# A nanobody against the thioesterase THEM4

The target, acyl-coenzyme A thioesterase THEM4 from Chloroflexota: MTSTPPDAAGGFGESGIDPTLFEQYCFGCGRHNPIGLHLGFARDGDGDDAGVVAYYTPRREDQGFPEVMHGGLLSLLLDEAMGWAMYADRLFAVTAKMELRYRRPVGVESTLTIRARITRQRGRRIEAEATITDEHGVPLVDANALFIRMSPDAEARALASFRASGAA

The starting binder, a nanobody: EVQLQASGGGLVQPGGSLRLSCAASGIISRFDGVSWYRQAPGKQREVVATITRRGRTNYQDSVEGRFTISRDMAKNTVYLQMNSLKPEDTAVYFCNAELFFGTSKEYWGQGTQVTVSS

Predicted starting complex, target first:
């Protein structure tokens, strides 16, 4: 069984996310960040409730307590996933508030599944949820978050800048 | 090759309404976003409203509550319903369709003039 995150095989505009969007320096998803997590997101599901999914195997460098992934990095995984659920629908927003429930300790070297989706939008307020599960689908961490979508001009500039930094 | 045709502009009095249409020669649902821009004389072009592939909308603050972007998938058309028009809404309005994923590409329609005056 492979624990490799989704890669370029996800395609464009249909079932996957353009892998060139990961060719940048974001700590969560940037392929060029030598100390980053290198999360690869793919689309998860179809229709109005579609979201994103990634797989991640925590490294020993990701520890908080010995053999356990740092809780702060778990929050980063969840925030990154919810951000990509927004990018997957061509929108950009800034995290305003995030609430996490840590259900079980997350061991290093055990492959995680991270899923996120947008649950509601009213104006620029966007609500999203994310989960981390183990290989057997057991819930490990849940999150709910509120994001504020940028104004149309700011959003367009942010998305263009994000894509330009990855296109090099 | 995608062609976009914007229409529906005209002269209206303050407080009036207009509906702009942006008809596409291709399938509108293939775009990641469709936006209305406007440009007033001597001003920079600005984004007025955006609708995404999944139907999520975003509005410039000055038009929120007065303008509504929508689409008709069967007619391959995106609309901008403009209510409570003000003189400062006077501009040439353009529609823009974009592919954000994959090769970044955007398509622009010809402008349609909206004039709000007494």
């Amino acid at each position: 069984m492979t624990s490799t995150p989704p890669d370029a095989a996800g395609g464009f505009g249909e079932s996957g996310i353009d892998p060139t969007l990961f060719e940048q320096y974001c700590f969560g998803c940037g392929r060029h960040n030598p100390i980053g997590l290198h999360l690869g997101f793919a689309r998860d599901g179809d229709g109005d409730d579609a979201g994103v999914v990634a797989y991640y195997t925590p490294r020993r460098e990701d520890q908080g307590f010995p053999e356990v992934m740092h809780g702060g990095l778990l929050s980063l995984l969840l925030d990154e996933a919810m951000g990509w659920a927004m990018y997957a629908d061509r929108l950009f927003a800034v995290t305003a508030k995030m609430e996490l429930r840590y259900r079980r300790p997350v061991g290093v070297e055990s492959t995680l599944t991270i899923r996120a989706r947008i649950t509601r939008q009213r104006g620029r307020r966007i609500e999203a949820e994310a989960t981390i599960t183990d290989e057997h689908g057991v819930p490990l961490v849940d999150a709910n978050a509120l994001f504020i979508r940028m104004s149309p001009d700011a959003e367009a500039r942010a998305l263009a800048s994000f894509r330009a930094s990855g296109a090099a | 090759e995608v062609q976009l045709q914007a229409s529906g502009g005209g002269l209206v009095q303050p407080g009036g309404s207009l509906r702009l249409s942006c008809a596409a020669s291709g399938i509108i649902s293939r775009f990641d976003g469709v936006s209305w821009y406007r440009q007033a004389p001597g001003k920079q072009r600005e984004v007025v409203a955006t609708i995404t592939r999944r139907g999520r909308t975003n509005y410039q603050d000055s038009v929120e509550g007065r303008f509504t972007i929508s689409r008709d998938m069967a007619k391959n058309t995106v609309y901008l319903q403009m209510n409570s028009l003000k003189p400062e809404d006077t501009a040439v309005y353009f529609c823009n369709a974009e592919l954000f994923f994959g090769t970044s590409k955007e398509y622009w329609g010809q402008g349609t003039q909206v004039t709000v005056s007494s």

The site mixes charged target residues, including Asp18, Asp89, Arg90 and Arg163, with nonpolar ones such as Leu21 and Leu159. Of the binder's three variable loops, CDR1 meets target Arg90, CDR2 lies along target Asp89 and Arg149, and CDR3 reaches the two leucines. Numbering runs sequentially along each chain and follows no antibody scheme.

Every structure and outcome here is computed, and none has been checked by experiment. Each mutant is built from and compared with the best design so far, called the reference.

## R56S and F101G

Q: In CDR2, Arg56 forms a salt bridge with target Asp89 and rests against target Ile118 and Gln121. In CDR3, Phe101 touches target Ile17, Leu21, Tyr87 and Ala88. Does shrinking them to serine and glycine weaken binding?

A: No, it strengthens predicted binding, and this mutant becomes the reference. Ser56 hydrogen-bonds to target Gln121 and Arg149, while binder Arg54 takes over the salt bridge. Gly101 only grazes target Asp18. A small polar residue may suit the neighborhood of target Arg149 better than another positive charge, though either replacement could be responsible.

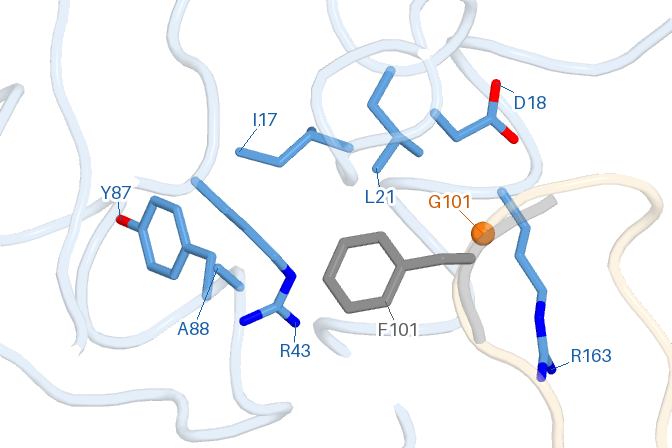
F101G near target Ile17, Leu21, Tyr87 and Ala88, with the old side chain gray, the new residue orange and the target's residues blue. Dashes in these pictures mark polar contacts in a single prediction; some don't hold up in repeat predictions, and the text doesn't count them.

## S56G and F100L

Q: Ser56 bonds to target Gln121 and Arg149, and Phe100 in CDR3 nestles among target Leu21, Phe92, Leu159 and Phe162. Would a mutant with glycine and leucine here bind less well?

A: Yes, less well, by prediction. Leu100 touches target Arg90 and Leu159 and makes a backbone hydrogen bond with target Asp18, but Gly56 loses both of serine's bonds. That loss may outweigh the new contacts.

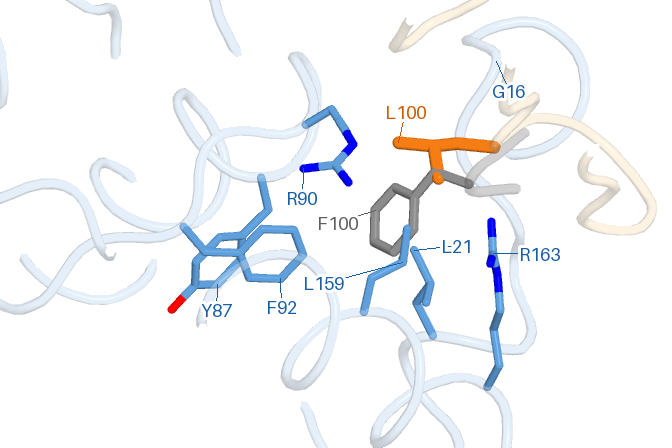
F100L among target Leu21, Arg90, Phe92 and Leu159.

## D32W and R54G

Q: Asp32 in CDR1 leans on target Arg90. Arg54 in CDR2 pairs with target Asp89 and bonds to the backbone of target Gly47. True or false: tryptophan and glycine here would favor binding.

A: False; they are predicted to disfavor it. Trp32 touches target Phe12 and Arg90, and Gly54 offers target Asp89 only a backbone bond. The binder shifts, and its Phe100 leaves target Leu21, Phe92 and Leu159. The lost salt bridge and nonpolar contacts are both plausible costs.

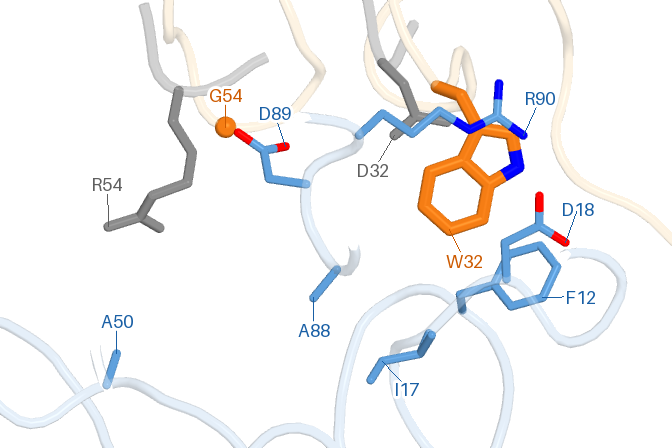
D32W and R54G with target Phe12, Asp89 and Arg90.

## L99S and F100L

Q: Leu99 bonds through its backbone to target Arg163, and Phe100 sits against target Leu21, Phe92, Leu159 and Phe162. Can you tell me whether serine and leucine here make a weaker binder?

A: Not weaker; stronger, in fact, in the model, and this is the new reference. Ser99 keeps the backbone bond. Leu100 touches target Leu21, Ala88, Arg90 and Leu159, and both it and binder Ser104 gain backbone bonds to target Asp18. Binder Asp32 also pairs with target Arg43. Smaller side chains may let CDR3 settle against the target, although F100L has now appeared in both a gain and a loss.

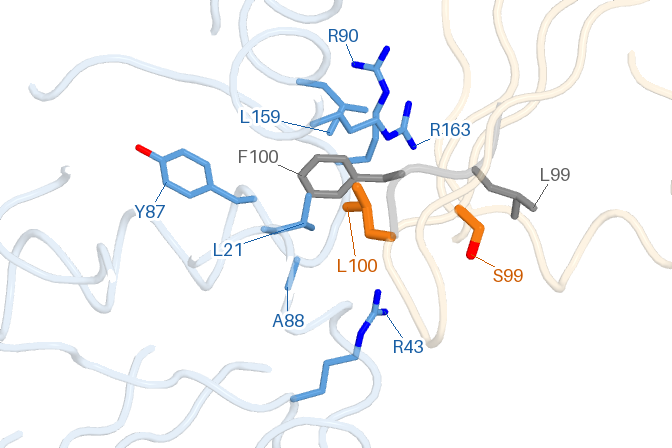
L99S and F100L with target Leu21, Ala88, Arg90, Leu159 and Arg163.

## F31L, D32N and G102K

Q: Phe31 in CDR1 has no lasting target contact, Asp32 pairs with target Arg43, and Gly102 in CDR3 brushes target Asp18 and Pro19. With leucine, asparagine and lysine, which way does binding move?

A: Downward: predicted binding deteriorates sharply. Asn32 still touches target Arg90 but cannot form the salt bridge, and Leu31 and Lys102 find no stable partner. Binder Leu100 and Ser104 lose their backbone bonds to target Asp18, suggesting that two loops loosen together.

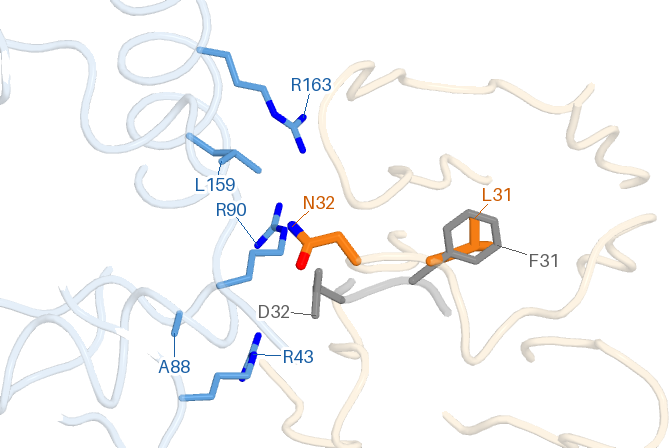
F31L and D32N with target Arg43 and Arg90.

## D32Y and E98D

Q: Asp32 pairs with target Arg43, while Glu98 in CDR3 bridges target Arg90 and Arg163 and touches target Leu159. Weaker or stronger: the binder with tyrosine and aspartate here?

A: Much weaker, as computed. Tyr32 makes no lasting contact, and Asp98 keeps only the bridge to target Arg163. Losing the acidic partners of two target arginines is the likely cost.

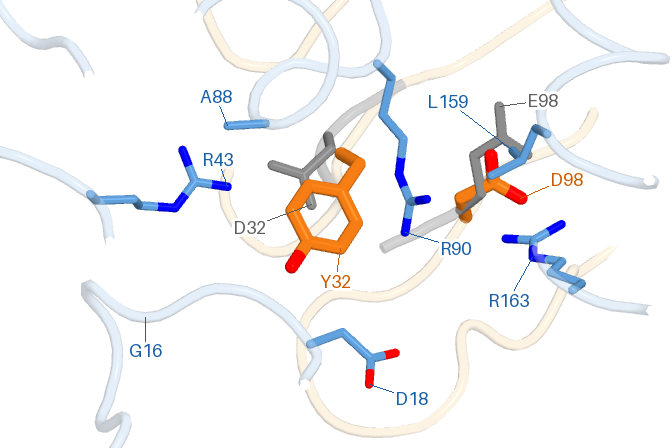
D32Y and E98D with target Arg43, Arg90, Leu159 and Arg163.

## N58Y and L100N

Q: Asn58 in CDR2 lies against target Arg149 and Pro152, bonding to target Glu155 and the Met150 backbone. Leu100 touches target Leu21, Ala88, Arg90 and Leu159. Do tyrosine and asparagine here weaken binding?

A: Yes, the prediction is far poorer. It yields no reliable placement of the binder, so there are no contacts to read. Tyrosine may be too large for its polar niche, and asparagine may be a poor partner for the target's leucines.

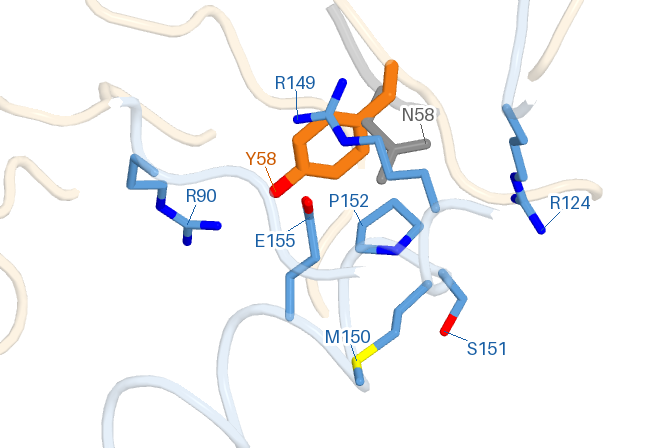
N58Y laid onto the reference pose, near target Arg149, Met150, Pro152 and Glu155.

## T57N and L100N

Q: Thr57 in CDR2 makes a backbone bond to target Arg149, and Leu100 reaches target Asp18, Leu21 and Leu159. Would a mutant with asparagine at both positions bind less well?

A: Yes, far less well in the model. Asn57 preserves the backbone bond, but Asn100 trades all of leucine's partners for target Phe12. Salt bridges to target Arg43 and Arg163 also disappear. Both mutants carrying Asn100 fare badly, which suggests that this position needs a nonpolar side chain.

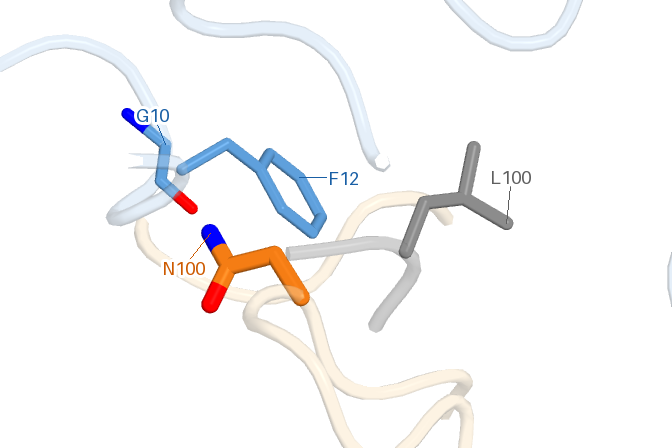
L100N near target Gly10 and Phe12, with the reference binder laid onto the new pose.

## G101H and G102R

Q: These two CDR3 glycines only skim the target, mainly from its Gly16 to Pro19. True or false: histidine and arginine here would favor binding.

A: False; predicted binding is about the same, and the reference stays. His101 remains at the fringe, while Arg102 forms a salt bridge with target Glu14. Such a pair may gain little if both charges are already well served by water.

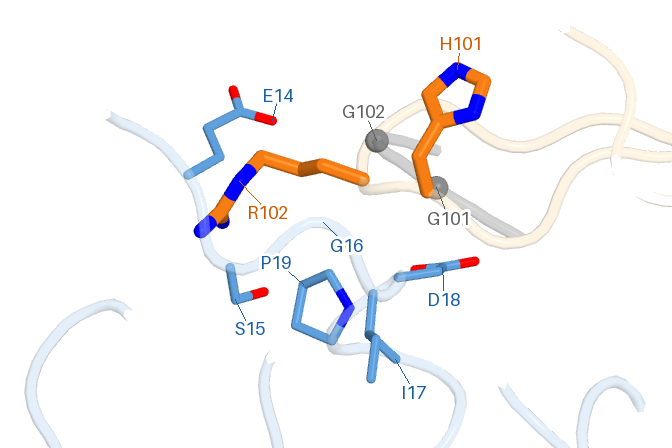
G101H and G102R beside target Glu14 through Pro19.

## S35D and G102L

Q: Ser35 in CDR1 just reaches target Arg90, and Gly102 brushes target Asp18 and Pro19. Might aspartate and leucine here make a weaker binder?

A: Yes, a much weaker one is predicted, with no dependable arrangement of the complex to explain why. Position 35 usually lies close to a nanobody's core, where a charge could be hard to accommodate.

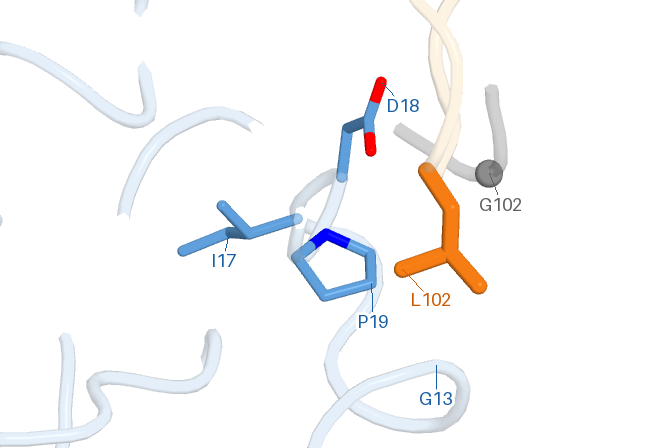
G102L laid onto the reference pose, near target Ile17, Asp18 and Pro19.

## G33E and S104R

Q: Gly33 in CDR1 grazes target Arg90, while Ser104 in CDR3 hydrogen-bonds to target Asp18 and Arg163. In which direction do glutamate and arginine here send binding?

A: Steeply downward, by prediction, and the binder's position becomes uncertain. Glutamate may not fit where glycine does, and Arg104 could be repelled by target Arg163, but neither idea can be checked against contacts.

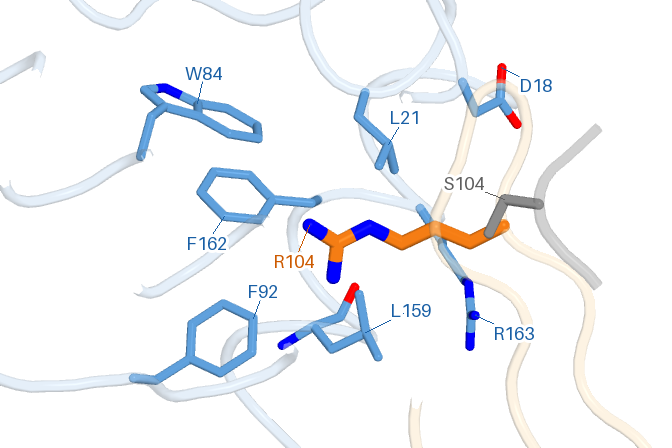
S104R laid onto the reference pose, near target Asp18, Leu21 and Arg163.

## G33E, Y59E and S104G

Q: Gly33 lies beside target Arg90, Tyr59 in CDR2 makes a backbone bond to target Arg124, and Ser104 links target Asp18 and Arg163. Weaker or stronger: the binder with two glutamates and a glycine here?

A: Far weaker in the model, again without a trustworthy pose. G33E is common to this mutant and the previous one, which makes it a suspect, but both also remove the hydroxyl of Ser104.

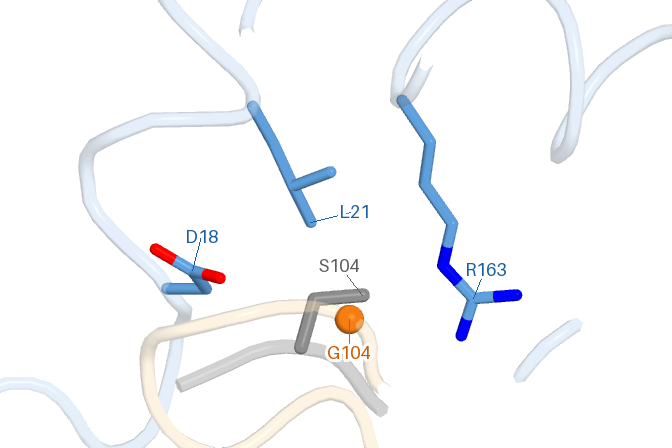
S104G laid onto the reference pose, near target Asp18, Leu21 and Arg163.

## R54K, E98D and L100I

Q: Arg54 engages target Asp89 and Gly47, Glu98 bridges target Arg90 and Arg163, and Leu100 touches target Leu21, Ala88, Arg90 and Leu159. Does changing them to lysine, aspartate and isoleucine weaken binding?

A: No, it strengthens predicted binding, and all three enter the reference. Lys54 pairs with target Asp89, and Asp98 with target Arg90. Ile100 retains target Arg90 and Leu159, along with the backbone bond to target Asp18. Several contacts vanish, so contacts alone do not explain the gain. Perhaps the same chemistry fits better in these shapes.

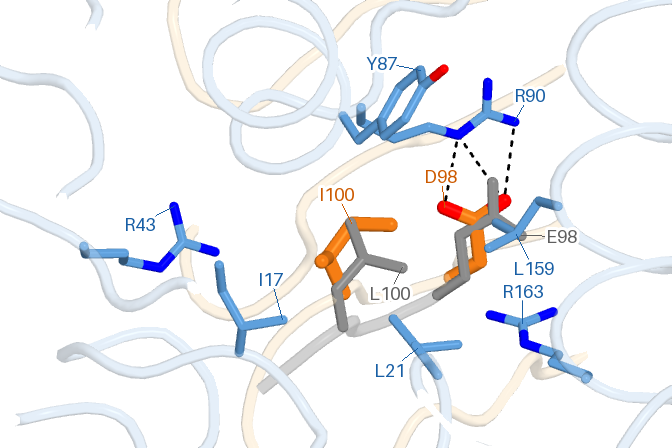
E98D and L100I with target Leu21, Arg90, Leu159 and Arg163.

## S56R and D98E

Q: Ser56 bonds to target Gln121 and Arg149, and Asp98 pairs with target Arg90. Would restoring the original arginine and glutamate make the design bind less well?

A: Yes, it is expected to bind far less well. Glu98 adds a bridge to target Arg163. Arg56 pairs with target Asp89 and bonds to target Gln121, but the bond from this position to target Arg149 goes, and binder Lys54 loses its salt bridge. The two positive side chains may be competing for one acid.

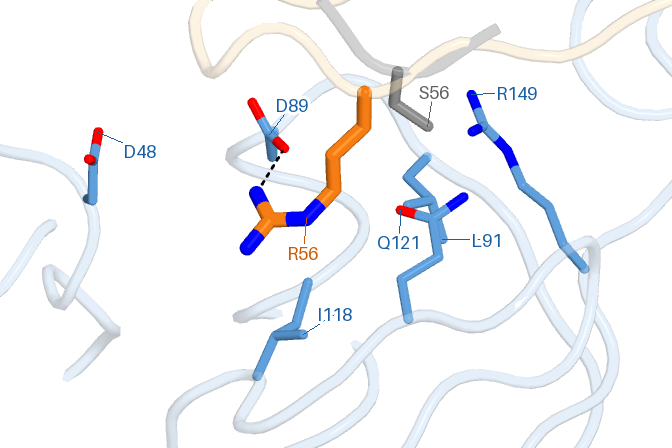
S56R with target Asp89, Ile118, Gln121 and Arg149.

## S35W, K54P and G102V

Q: Ser35 grazes target Arg90, Lys54 pairs with target Asp89, and Gly102 skims the target around its Phe12 and Pro19. True or false: tryptophan, proline and valine here would favor binding.

A: False; they strongly disfavor predicted binding, and no credible pose emerges. Proline removes a charge and constrains the backbone, while the other replacements add bulk. Any of these could contribute.

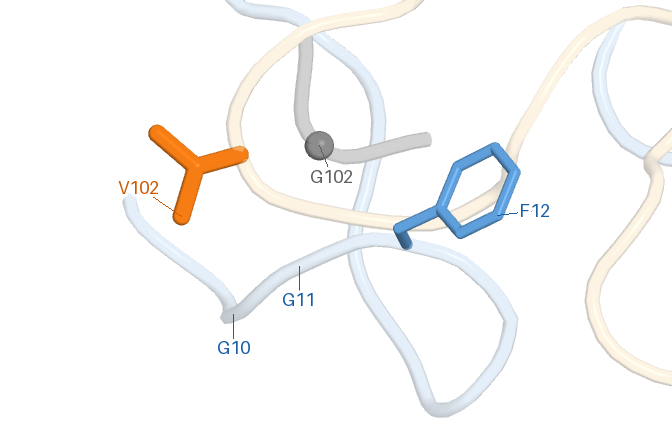
G102V laid onto the reference pose, near target Gly10, Gly11 and Phe12.

## S56R, S99L and I100L

Q: Ser56 bonds to target Gln121 and Arg149, while Ser99 and Ile100 make backbone bonds to target Arg163 and Asp18, respectively. Would you say that arginine and two leucines make a weaker binder?

A: Yes, a weaker one, as modelled. Arg56 again pairs with target Asp89 and gives up the bond to target Arg149. Leu99 keeps its backbone bond, but Leu100 loses its own and touches target Leu21 and Arg90. Binder Asn58 also loses its bond to target Glu155. The missing hydrogen bonds probably outweigh the added salt bridge.

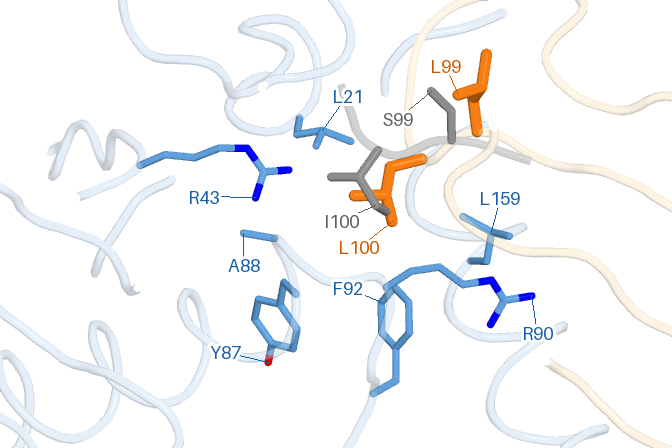
S99L and I100L with target Leu21, Arg90 and Leu159.

## D32N, D98E and S104P

Q: Asp32 pairs with target Arg43, Asp98 pairs with target Arg90, and Ser104 bonds to target Asp18 and Arg163. Which way does binding go with asparagine, glutamate and proline?

A: Downward: computed binding deteriorates. Glu98 keeps its bridge, but Asn32 cannot, and binder Lys54 now lies near the like charge of target Arg43. Pro104, with neither a hydroxyl nor a backbone NH, makes no lasting contact, and binder Ile100 loses its bond to target Asp18. Losses in both CDR1 and CDR3 likely matter.

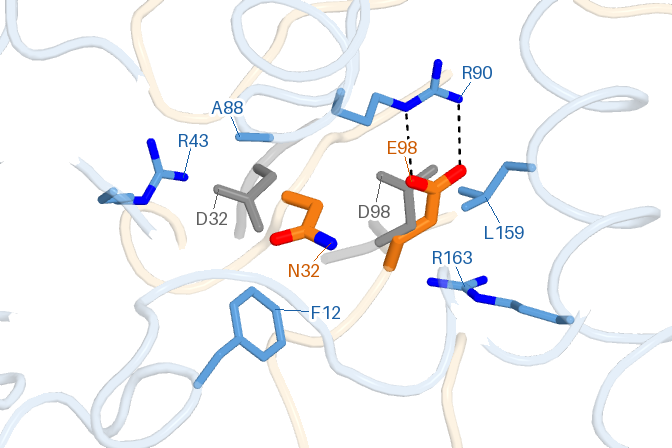
D32N and D98E with target Arg43, Arg90 and Arg163.

## What the target wants from a binder

The best design overall carries R54K, R56S, E98D, L99S, F100I and F101G, and is predicted to bind far better than the start, with a confidently modelled interface.

Its sequence: EVQLQASGGGLVQPGGSLRLSCAASGIISRFDGVSWYRQAPGKQREVVATITRKGSTNYQDSVEGRFTISRDMAKNTVYLQMNSLKPEDTAVYFCNADSIGGTSKEYWGQGTQVTVSS

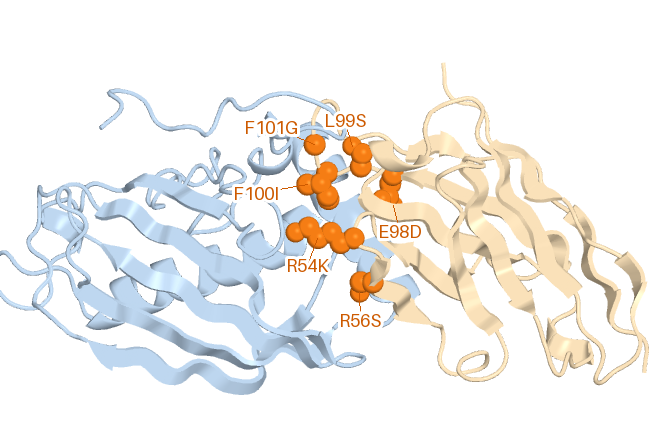
The whole final complex, with the target pale blue, the binder pale orange and the side chains that differ from the start as orange spheres.

The predictions favor matched charges: binder Asp32 facing target Arg43, Lys54 facing target Asp89, and an acid at binder position 98 facing target Arg90. In CDR2 they favor compact polar side chains, with Ser56 bonding to target Gln121 and Arg149, and Asn58 to target Met150 and Glu155. In CDR3 they favor a medium-sized nonpolar residue at 100, against target Arg90 and Leu159, and serines at 99 and 104, in a loop whose backbone bonds to target Asp18 and Arg163. Binder positions 101 and 102 contribute little contact as glycines and tolerate histidine and arginine.

The predictions argue against removing the binder's acid at 32, restoring arginine at 56, placing asparagine at 100, replacing Ser104, or putting bulky or charged residues at 33 and 35. Because every mutant combines replacements, these preferences are inferred from recurring patterns, and none is established for a single position alone.